Engineer: A tyrosine sits on a loop of our target, D,D-heptose 1,7-bisphosphate phosphatase from unclassified Acidobacteriota, surrounded by side chains of a 94-residue minibinder.

The target sequence: MHRAIFMDRDGTVSEDVGYMYHAGLYKVFSWTGPAIRKINDSGMKAVLITNQSGVGRGYFDEADVEQVHRILHAELAVHGAKLDGVYVCVHHPAAGCDCRKPNPGMLLQAQRDMNIDLTRSFVIGDKYVDIETAHNAGAKGILVLTGFGQQEREKHERHLHQPDLVVQNLIEAVDSILNGVL

The starting binder: MKLSKGDVRFIFFLNKKTLEIIIGIRDIDDGIDEQSRKIEDISEEEYLELMEQVVRDFYEDNDLDVSEEEIEEVIKENEEKAKEAYKYAKELLQ

Analyst: That is the target's Tyr59, and a second target loop presents Tyr19 and Tyr21. Every structure and outcome here is computed, with no binding measured. Each round makes substitutions in the incumbent, the best binder so far.

Engineer: Round one is Asn15Leu + Lys17His. Binder Asn15 hydrogen-bonds to the target's Gly58 backbone and rests on its Tyr59, while binder Lys17 touches that glycine. What happens?

Analyst: A large predicted loss, and a different pose. Leu15 has no lasting contact, and His17 makes a backbone hydrogen bond to target Tyr21. Losing the amide may remove an anchor, though either substitution could be responsible.

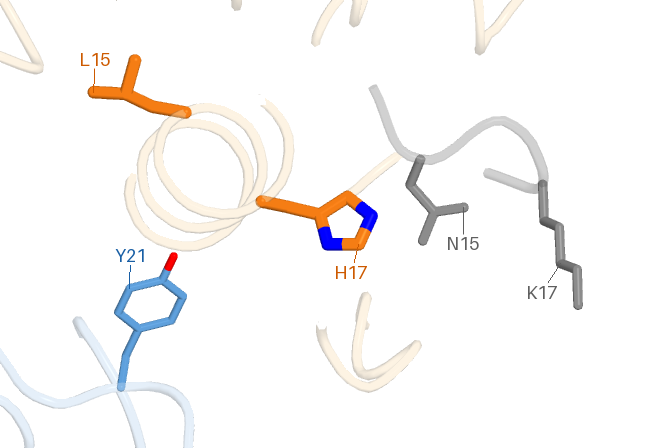
Asn15Leu + Lys17His near target Tyr21, with the binders overlaid, old side chains gray, new ones orange and target residues blue. The close-ups each come from a single predicted structure, whose polar contacts are dashed; the description keeps to bonds found in a majority of the models.

Engineer: And Phe13Arg? That first-strand ring lies against the target's Tyr19, Tyr21 and Tyr59.

Analyst: It is predicted to bind far more weakly, with no reliable placement. A flexible, charged chain is probably a poor substitute for a flat, nonpolar ring among these tyrosines.

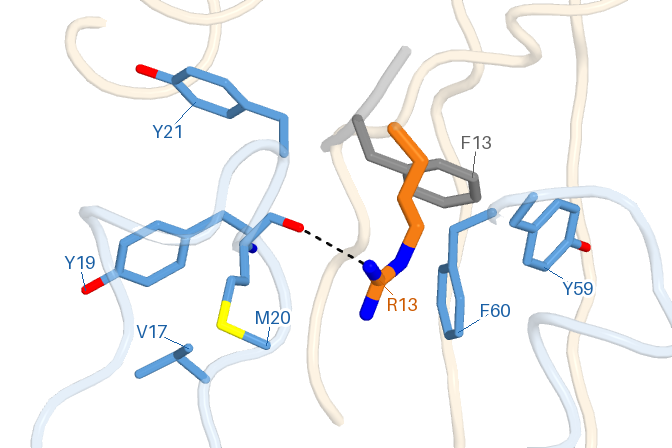
Phe13Arg with target Tyr19, Tyr21 and Tyr59.

Engineer: Next, Ile32Val + Tyr88Phe. Ile32, on the third strand, touches target Tyr19 and Tyr59. Tyr88, on the second helix, meets target Tyr21 and His22.

Analyst: The pair comes out ahead in the prediction and becomes the incumbent. Val32 contacts target Tyr19 and Arg57, Phe88 keeps the old partners, and binder Ile22 leaves target Tyr59. The hydroxyl seems dispensable, but the credit cannot be divided.

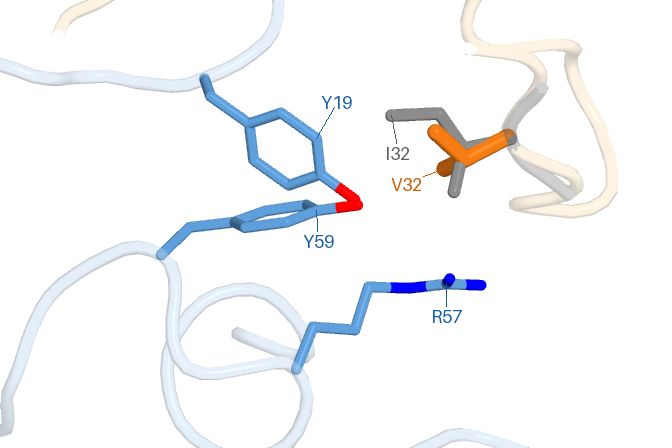
Ile32Val with target Tyr19, Arg57 and Tyr59.

Engineer: What about Lys16Arg, where a binder loop forms a salt bridge with target Asp64?

Analyst: A predicted loss. Arg16 keeps the charge but finds no stable partner, perhaps because its broader tip needs a different approach.

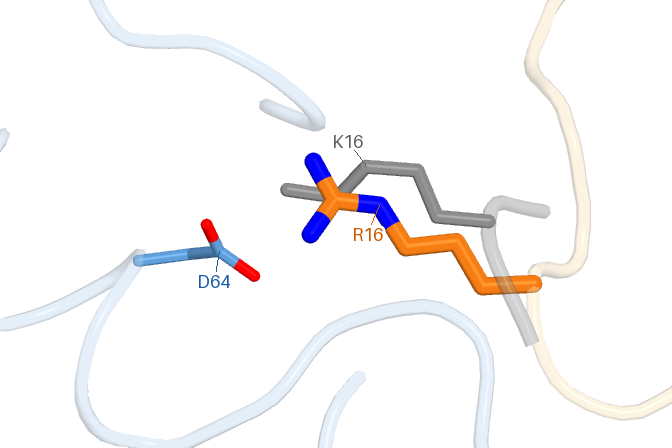
Lys16Arg with target Asp64.

Engineer: How does Phe13Tyr + Ala85Trp fare? Phe13 sits among the target's tyrosines, and Ala85, on the second helix, just grazes its Tyr21.

Analyst: It falls behind in the prediction. Tyr13 contacts target Tyr21, Tyr59 and Phe60, and Trp85 reaches target His22. Binder Phe88 loses target Tyr21, so the added bulk may displace existing packing.

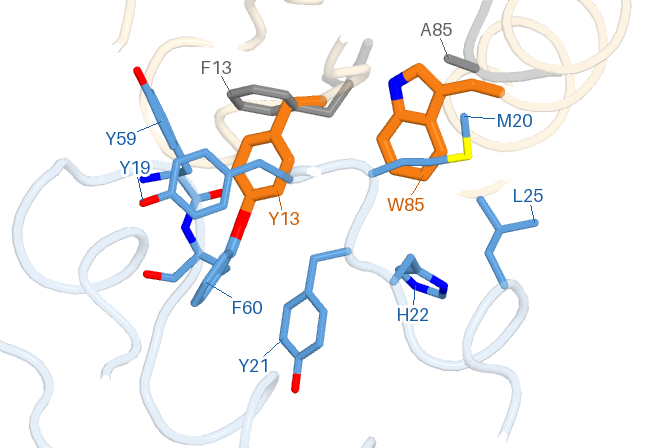
Phe13Tyr + Ala85Trp with target Tyr19, Tyr21, His22, Tyr59 and Phe60.

Engineer: Now Phe12Met + Phe88Leu. Phe12, on the first strand, only brushes target Tyr21, while Phe88 lies against target Tyr21 and His22.

Analyst: This is predicted to bind more tightly, and both substitutions carry forward. Met12 still only brushes that tyrosine, and Leu88 keeps the histidine. Binder Ile22 regains target Tyr59, and binder Arg26 hydrogen-bonds to target Ser53. Slimmer side chains may let the surfaces settle, though their own contacts don't explain the gain.

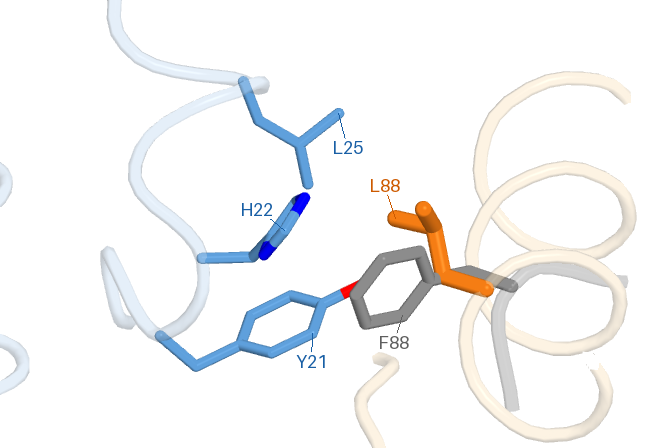
Phe88Leu with target Tyr21, His22 and Leu25.

Engineer: Then Ser36Ile, at a third-strand position with no consistent target contact?

Analyst: A predicted gain, giving a new incumbent. Ile36 merely skims target Tyr59, but binder Met12 now forms backbone-to-backbone hydrogen bonds with target Gly18 and Met20 and leans on its Tyr19. Isoleucine favors strands, so it may steady the sheet and help its edge pair with the target loop.

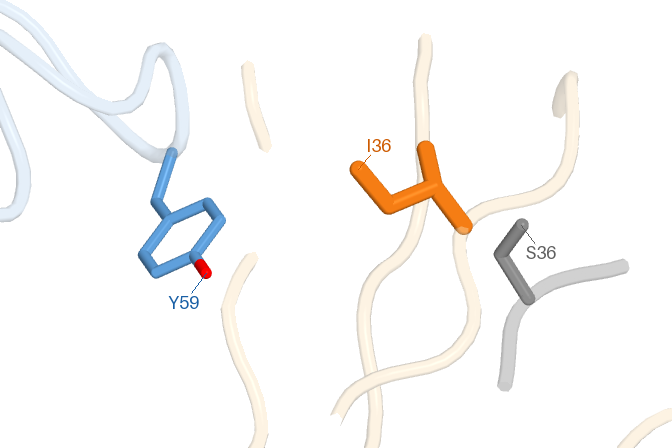
Ser36Ile with target Tyr59.

Engineer: Consider Asp7Thr + Met12Tyr. Asp7, in a loop, forms a salt bridge with target Lys155. Met12 pairs with the target backbone at Gly18, Met20 and Tyr21, and packs against its Tyr19 and Tyr21.

Analyst: It is predicted to bind much more weakly. Both new residues make only glancing contact, so the bridge and the pairing are gone. Threonine has no charge, and a ring may be too wide for the close approach that pairing needs.

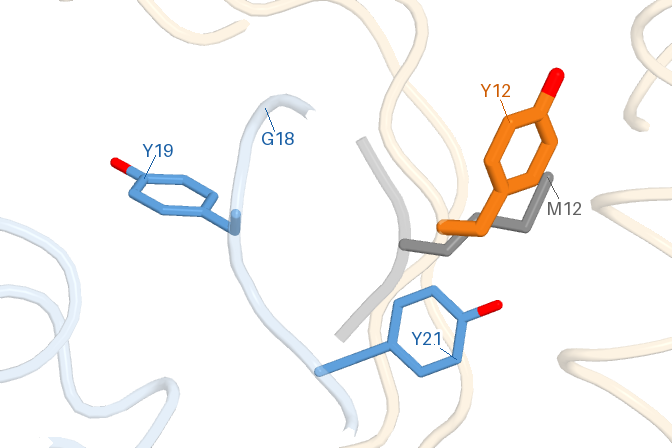
Met12Tyr with target Gly18, Tyr19 and Tyr21.

Engineer: What of Met12Asp + Glu84Ile? Met12 makes that pairing, and Glu84, on the second helix, hydrogen-bonds to target Tyr21 and lies against it.

Analyst: The prediction puts it far behind. Asp12 hardly reaches that tyrosine and loses the pairing, while Ile84 touches target Leu25 instead. A short carboxylate probably suits the rings poorly, and isoleucine's side chain cannot hydrogen-bond.

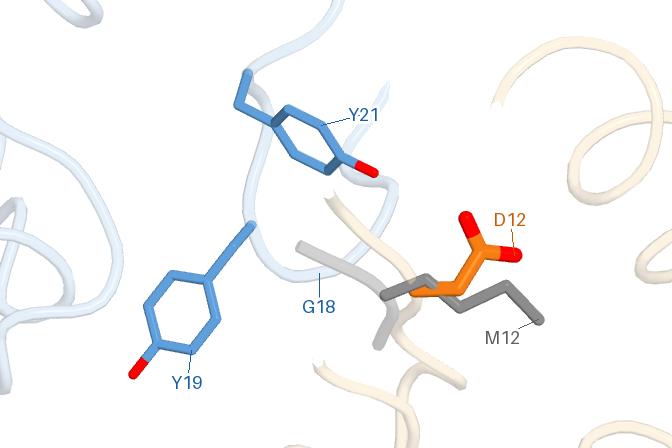
Met12Asp with target Gly18, Tyr19 and Tyr21.

Engineer: And Leu14Phe + Glu84Met? Leu14, on the first strand, packs against target Tyr21, as Glu84 does.

Analyst: That is a predicted loss. Phe14 only grazes target Tyr21 and Tyr59, and Met84 brushes target Leu25. Binder Met12 loses its bonds to target Gly18 and Met20, suggesting that the pairing depends on the fit around that first tyrosine.

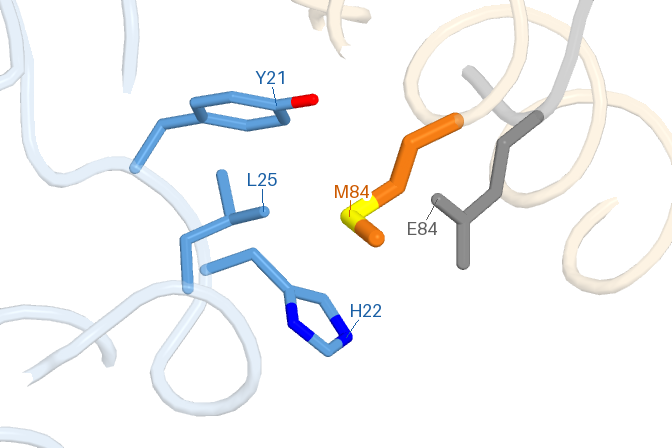
Glu84Met with target Tyr21, His22 and Leu25.

Engineer: Next is Ile22Glu, where the binder's second strand rests on target Tyr59.

Analyst: Predicted binding is far weaker, and no dependable pose emerges. The incumbent did without this contact after round three, so the trouble is likely the charge placed in a nonpolar patch.

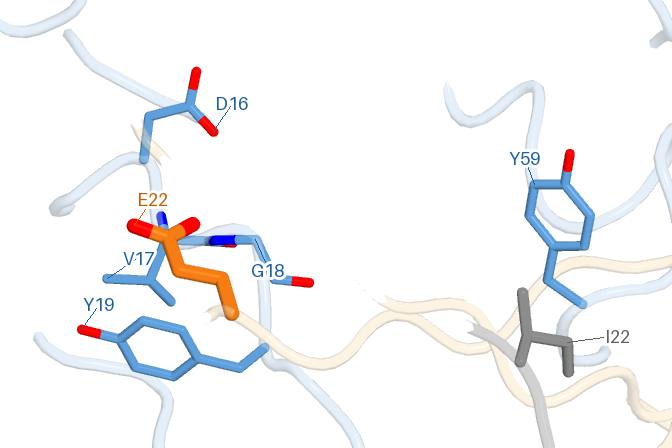
Ile22Glu overlaid on the earlier pose, with target Tyr19 and Tyr59.

Engineer: How about Asn15Ala + Glu84Lys? Those residues hydrogen-bond to the target's Gly58 backbone and its Tyr21, respectively.

Analyst: A large predicted loss, with the binder sitting differently. Neither new residue holds a contact. Both variants lacking Asn15 change pose, which suggests it orients the binder, although each carries another substitution.

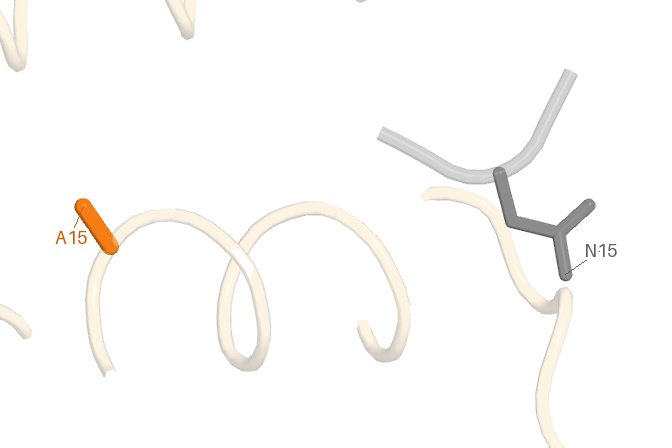
Asn15Ala with the two binders overlaid.

Engineer: Now Phe10Leu + Glu84Val. Phe10, on the first strand, lightly touches target Gly18 and Tyr19, and Glu84 holds target Tyr21.

Analyst: It comes out behind in the prediction. Leu10 keeps the light touch, but Val84 has no regular partner, and binder Met12 stops packing against target Tyr21. Every replacement for Glu84 loses its hydrogen bond, a plausible shared cost, though none appears alone.

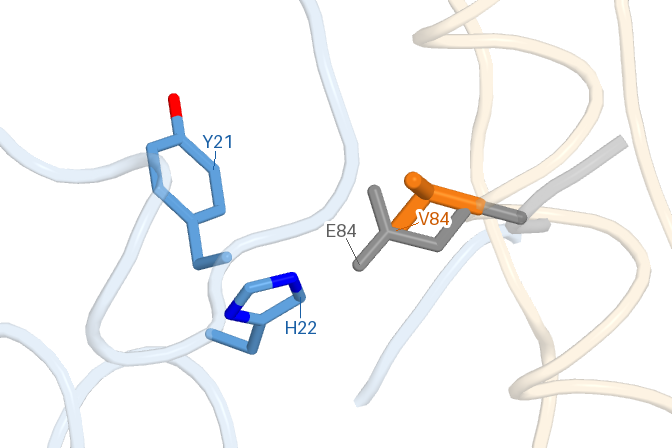
Glu84Val with target Tyr21 and His22.

Engineer: What does Phe13Trp do? In this incumbent, Phe13 contacts target Met20, Tyr59 and Phe60.

Analyst: It is predicted to bind far more weakly. Trp13 keeps those partners and adds target Tyr19, yet binder Met12 loses its bonds to target Gly18 and Met20, and binder Asn15 comes off target Tyr59. The larger ring probably props the surfaces apart.

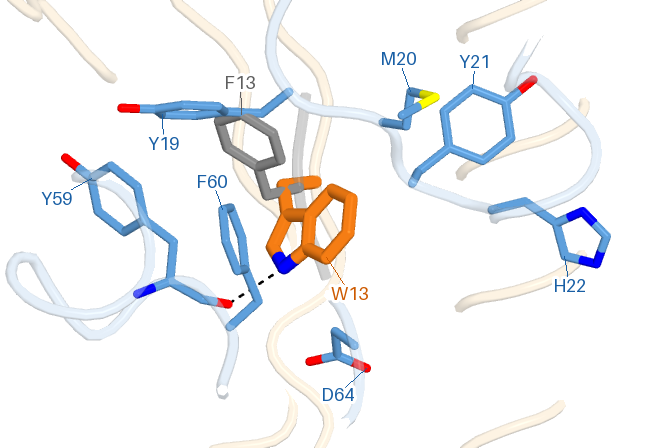
Phe13Trp with target Tyr19, Met20, Tyr59 and Phe60.

Engineer: Then Asp7Val + Asp30His? Asp7 pairs with target Lys155. Asp30, on the third strand, hydrogen-bonds to target Ser53 and forms salt bridges with its Arg57 and Arg100.

Analyst: The predicted loss is large, and the binder has no credible placement. Both substitutions remove negative charges facing positive ones, which is the likely cause, but their shares are unknown.

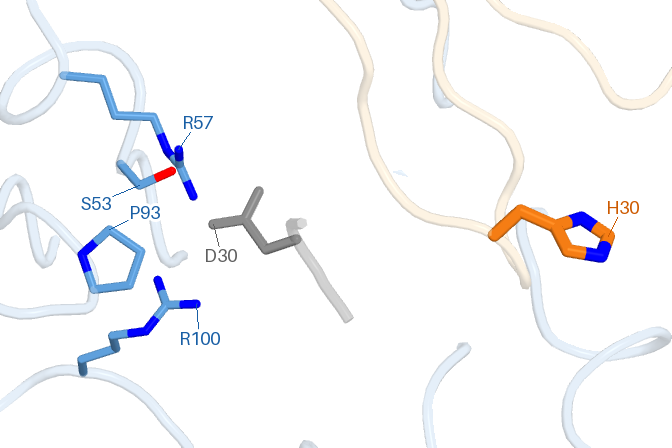
Asp30His overlaid on the earlier pose, with target Ser53, Arg57 and Arg100.

Engineer: Take Glu34Ile + Lys81Leu. Glu34, on the third strand, hydrogen-bonds to target Tyr59 and lies against it. Lys81, on the second helix, touches target Tyr19 and makes a backbone hydrogen bond with its Tyr21.

Analyst: This lands far behind in the prediction. Ile34 keeps the packing without the hydrogen bond, Leu81 moves to target Leu25, and binder Met12 lets go of target Gly18 and Met20. The long polar chains may help hold the target loops in register.

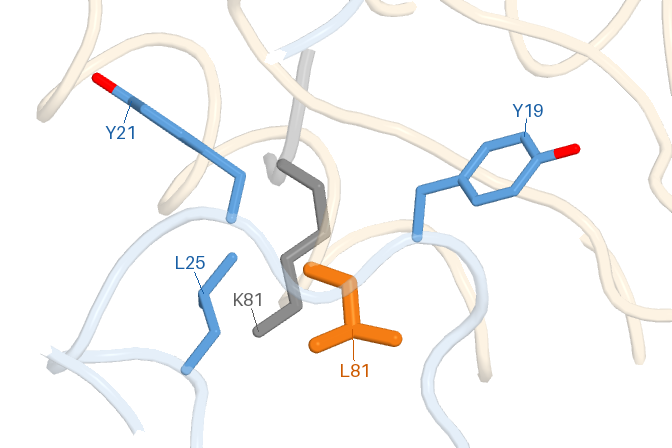
Lys81Leu with target Tyr19, Tyr21 and Leu25.

Engineer: And Gly6Leu + Met12Val? Gly6, in a loop, skims target Phe148 and Gln151, while Met12 supplies backbone pairing and tyrosine packing.

Analyst: A large predicted loss. Leu6 adds packing and a backbone hydrogen bond with target Gln151. Val12 still pairs with target Gly18 and Met20, but loses both tyrosines. Methionine's reach may matter, or the loop may need glycine's flexibility.

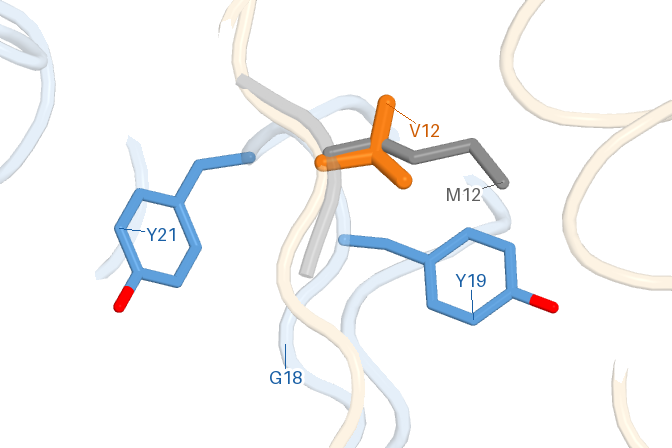
Met12Val with target Gly18, Tyr19 and Tyr21.

Engineer: What about Glu34Asn, at the residue that both bonds to and packs against target Tyr59?

Analyst: It is predicted to bind much more weakly. Asn34 retains the hydrogen bond but not the packing, and binder Met12 again loses target Gly18 and Met20. Isoleucine keeps the opposite half of the contact, so glutamate probably suits this spot by providing both.

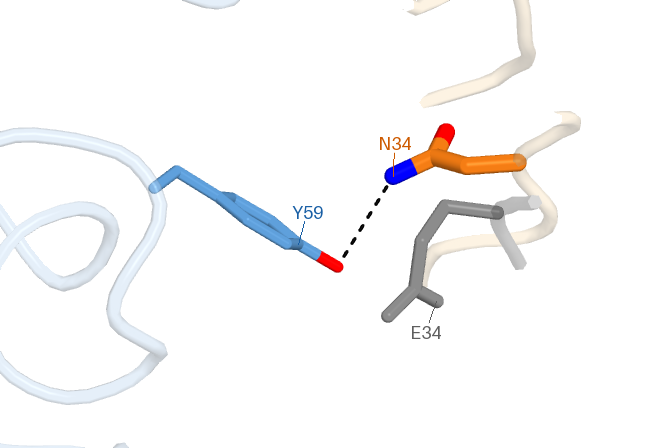
Glu34Asn with target Tyr59.

Engineer: Which design is best overall?

Analyst: The incumbent from round seven, carrying Phe12Met + Ile32Val + Ser36Ile + Tyr88Leu. It is predicted to bind far more tightly than the start, with a confidently modelled interface.

Its sequence: MKLSKGDVRFIMFLNKKTLEIIIGIRDIDDGVDEQIRKIEDISEEEYLELMEQVVRDFYEDNDLDVSEEEIEEVIKENEEKAKEAYKLAKELLQ

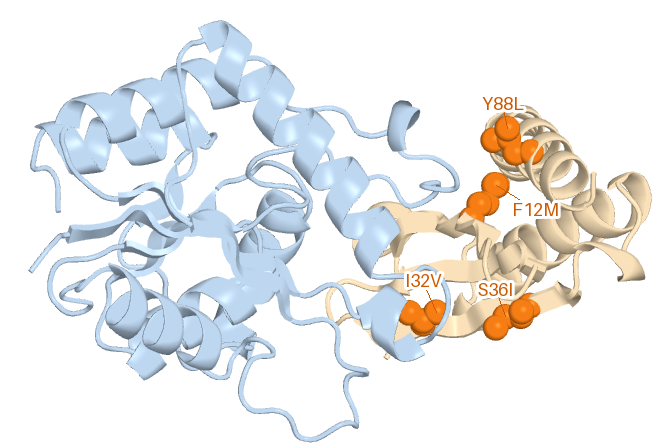
The whole final complex, with the target pale blue, the binder pale orange and side chains that differ from the start as orange spheres.

Engineer: So what does this target want from a binder?

Analyst: The predictions favor a strand edge paired with the target's Gly18 to Tyr21 loop. A slender, nonpolar side chain such as binder Met12 suits that edge, with Ile36 apparently helping indirectly.

Around target Tyr59, they favor the binder's Phe13 as a modest ring, Ile22 and Val32 as nonpolar packing, Asn15 as an amide reaching the target backbone, and Glu34 as a long hydrogen-bonding chain. Around target Tyr21, the favored binder set is Leu14, Lys81, Glu84, Ala85 and Leu88. Acidic binder residues match the target's basic ones, with Asp30 facing Arg57 and Arg100 and Asp7 facing Lys155. Many of these preferences rest on paired substitutions and remain tentative.

The predictions argue against charge at binder positions 13 and 22, larger rings at 13, and trading polar anchors for hydrophobic side chains. Above all, they disfavor extra contact that costs the backbone pairing.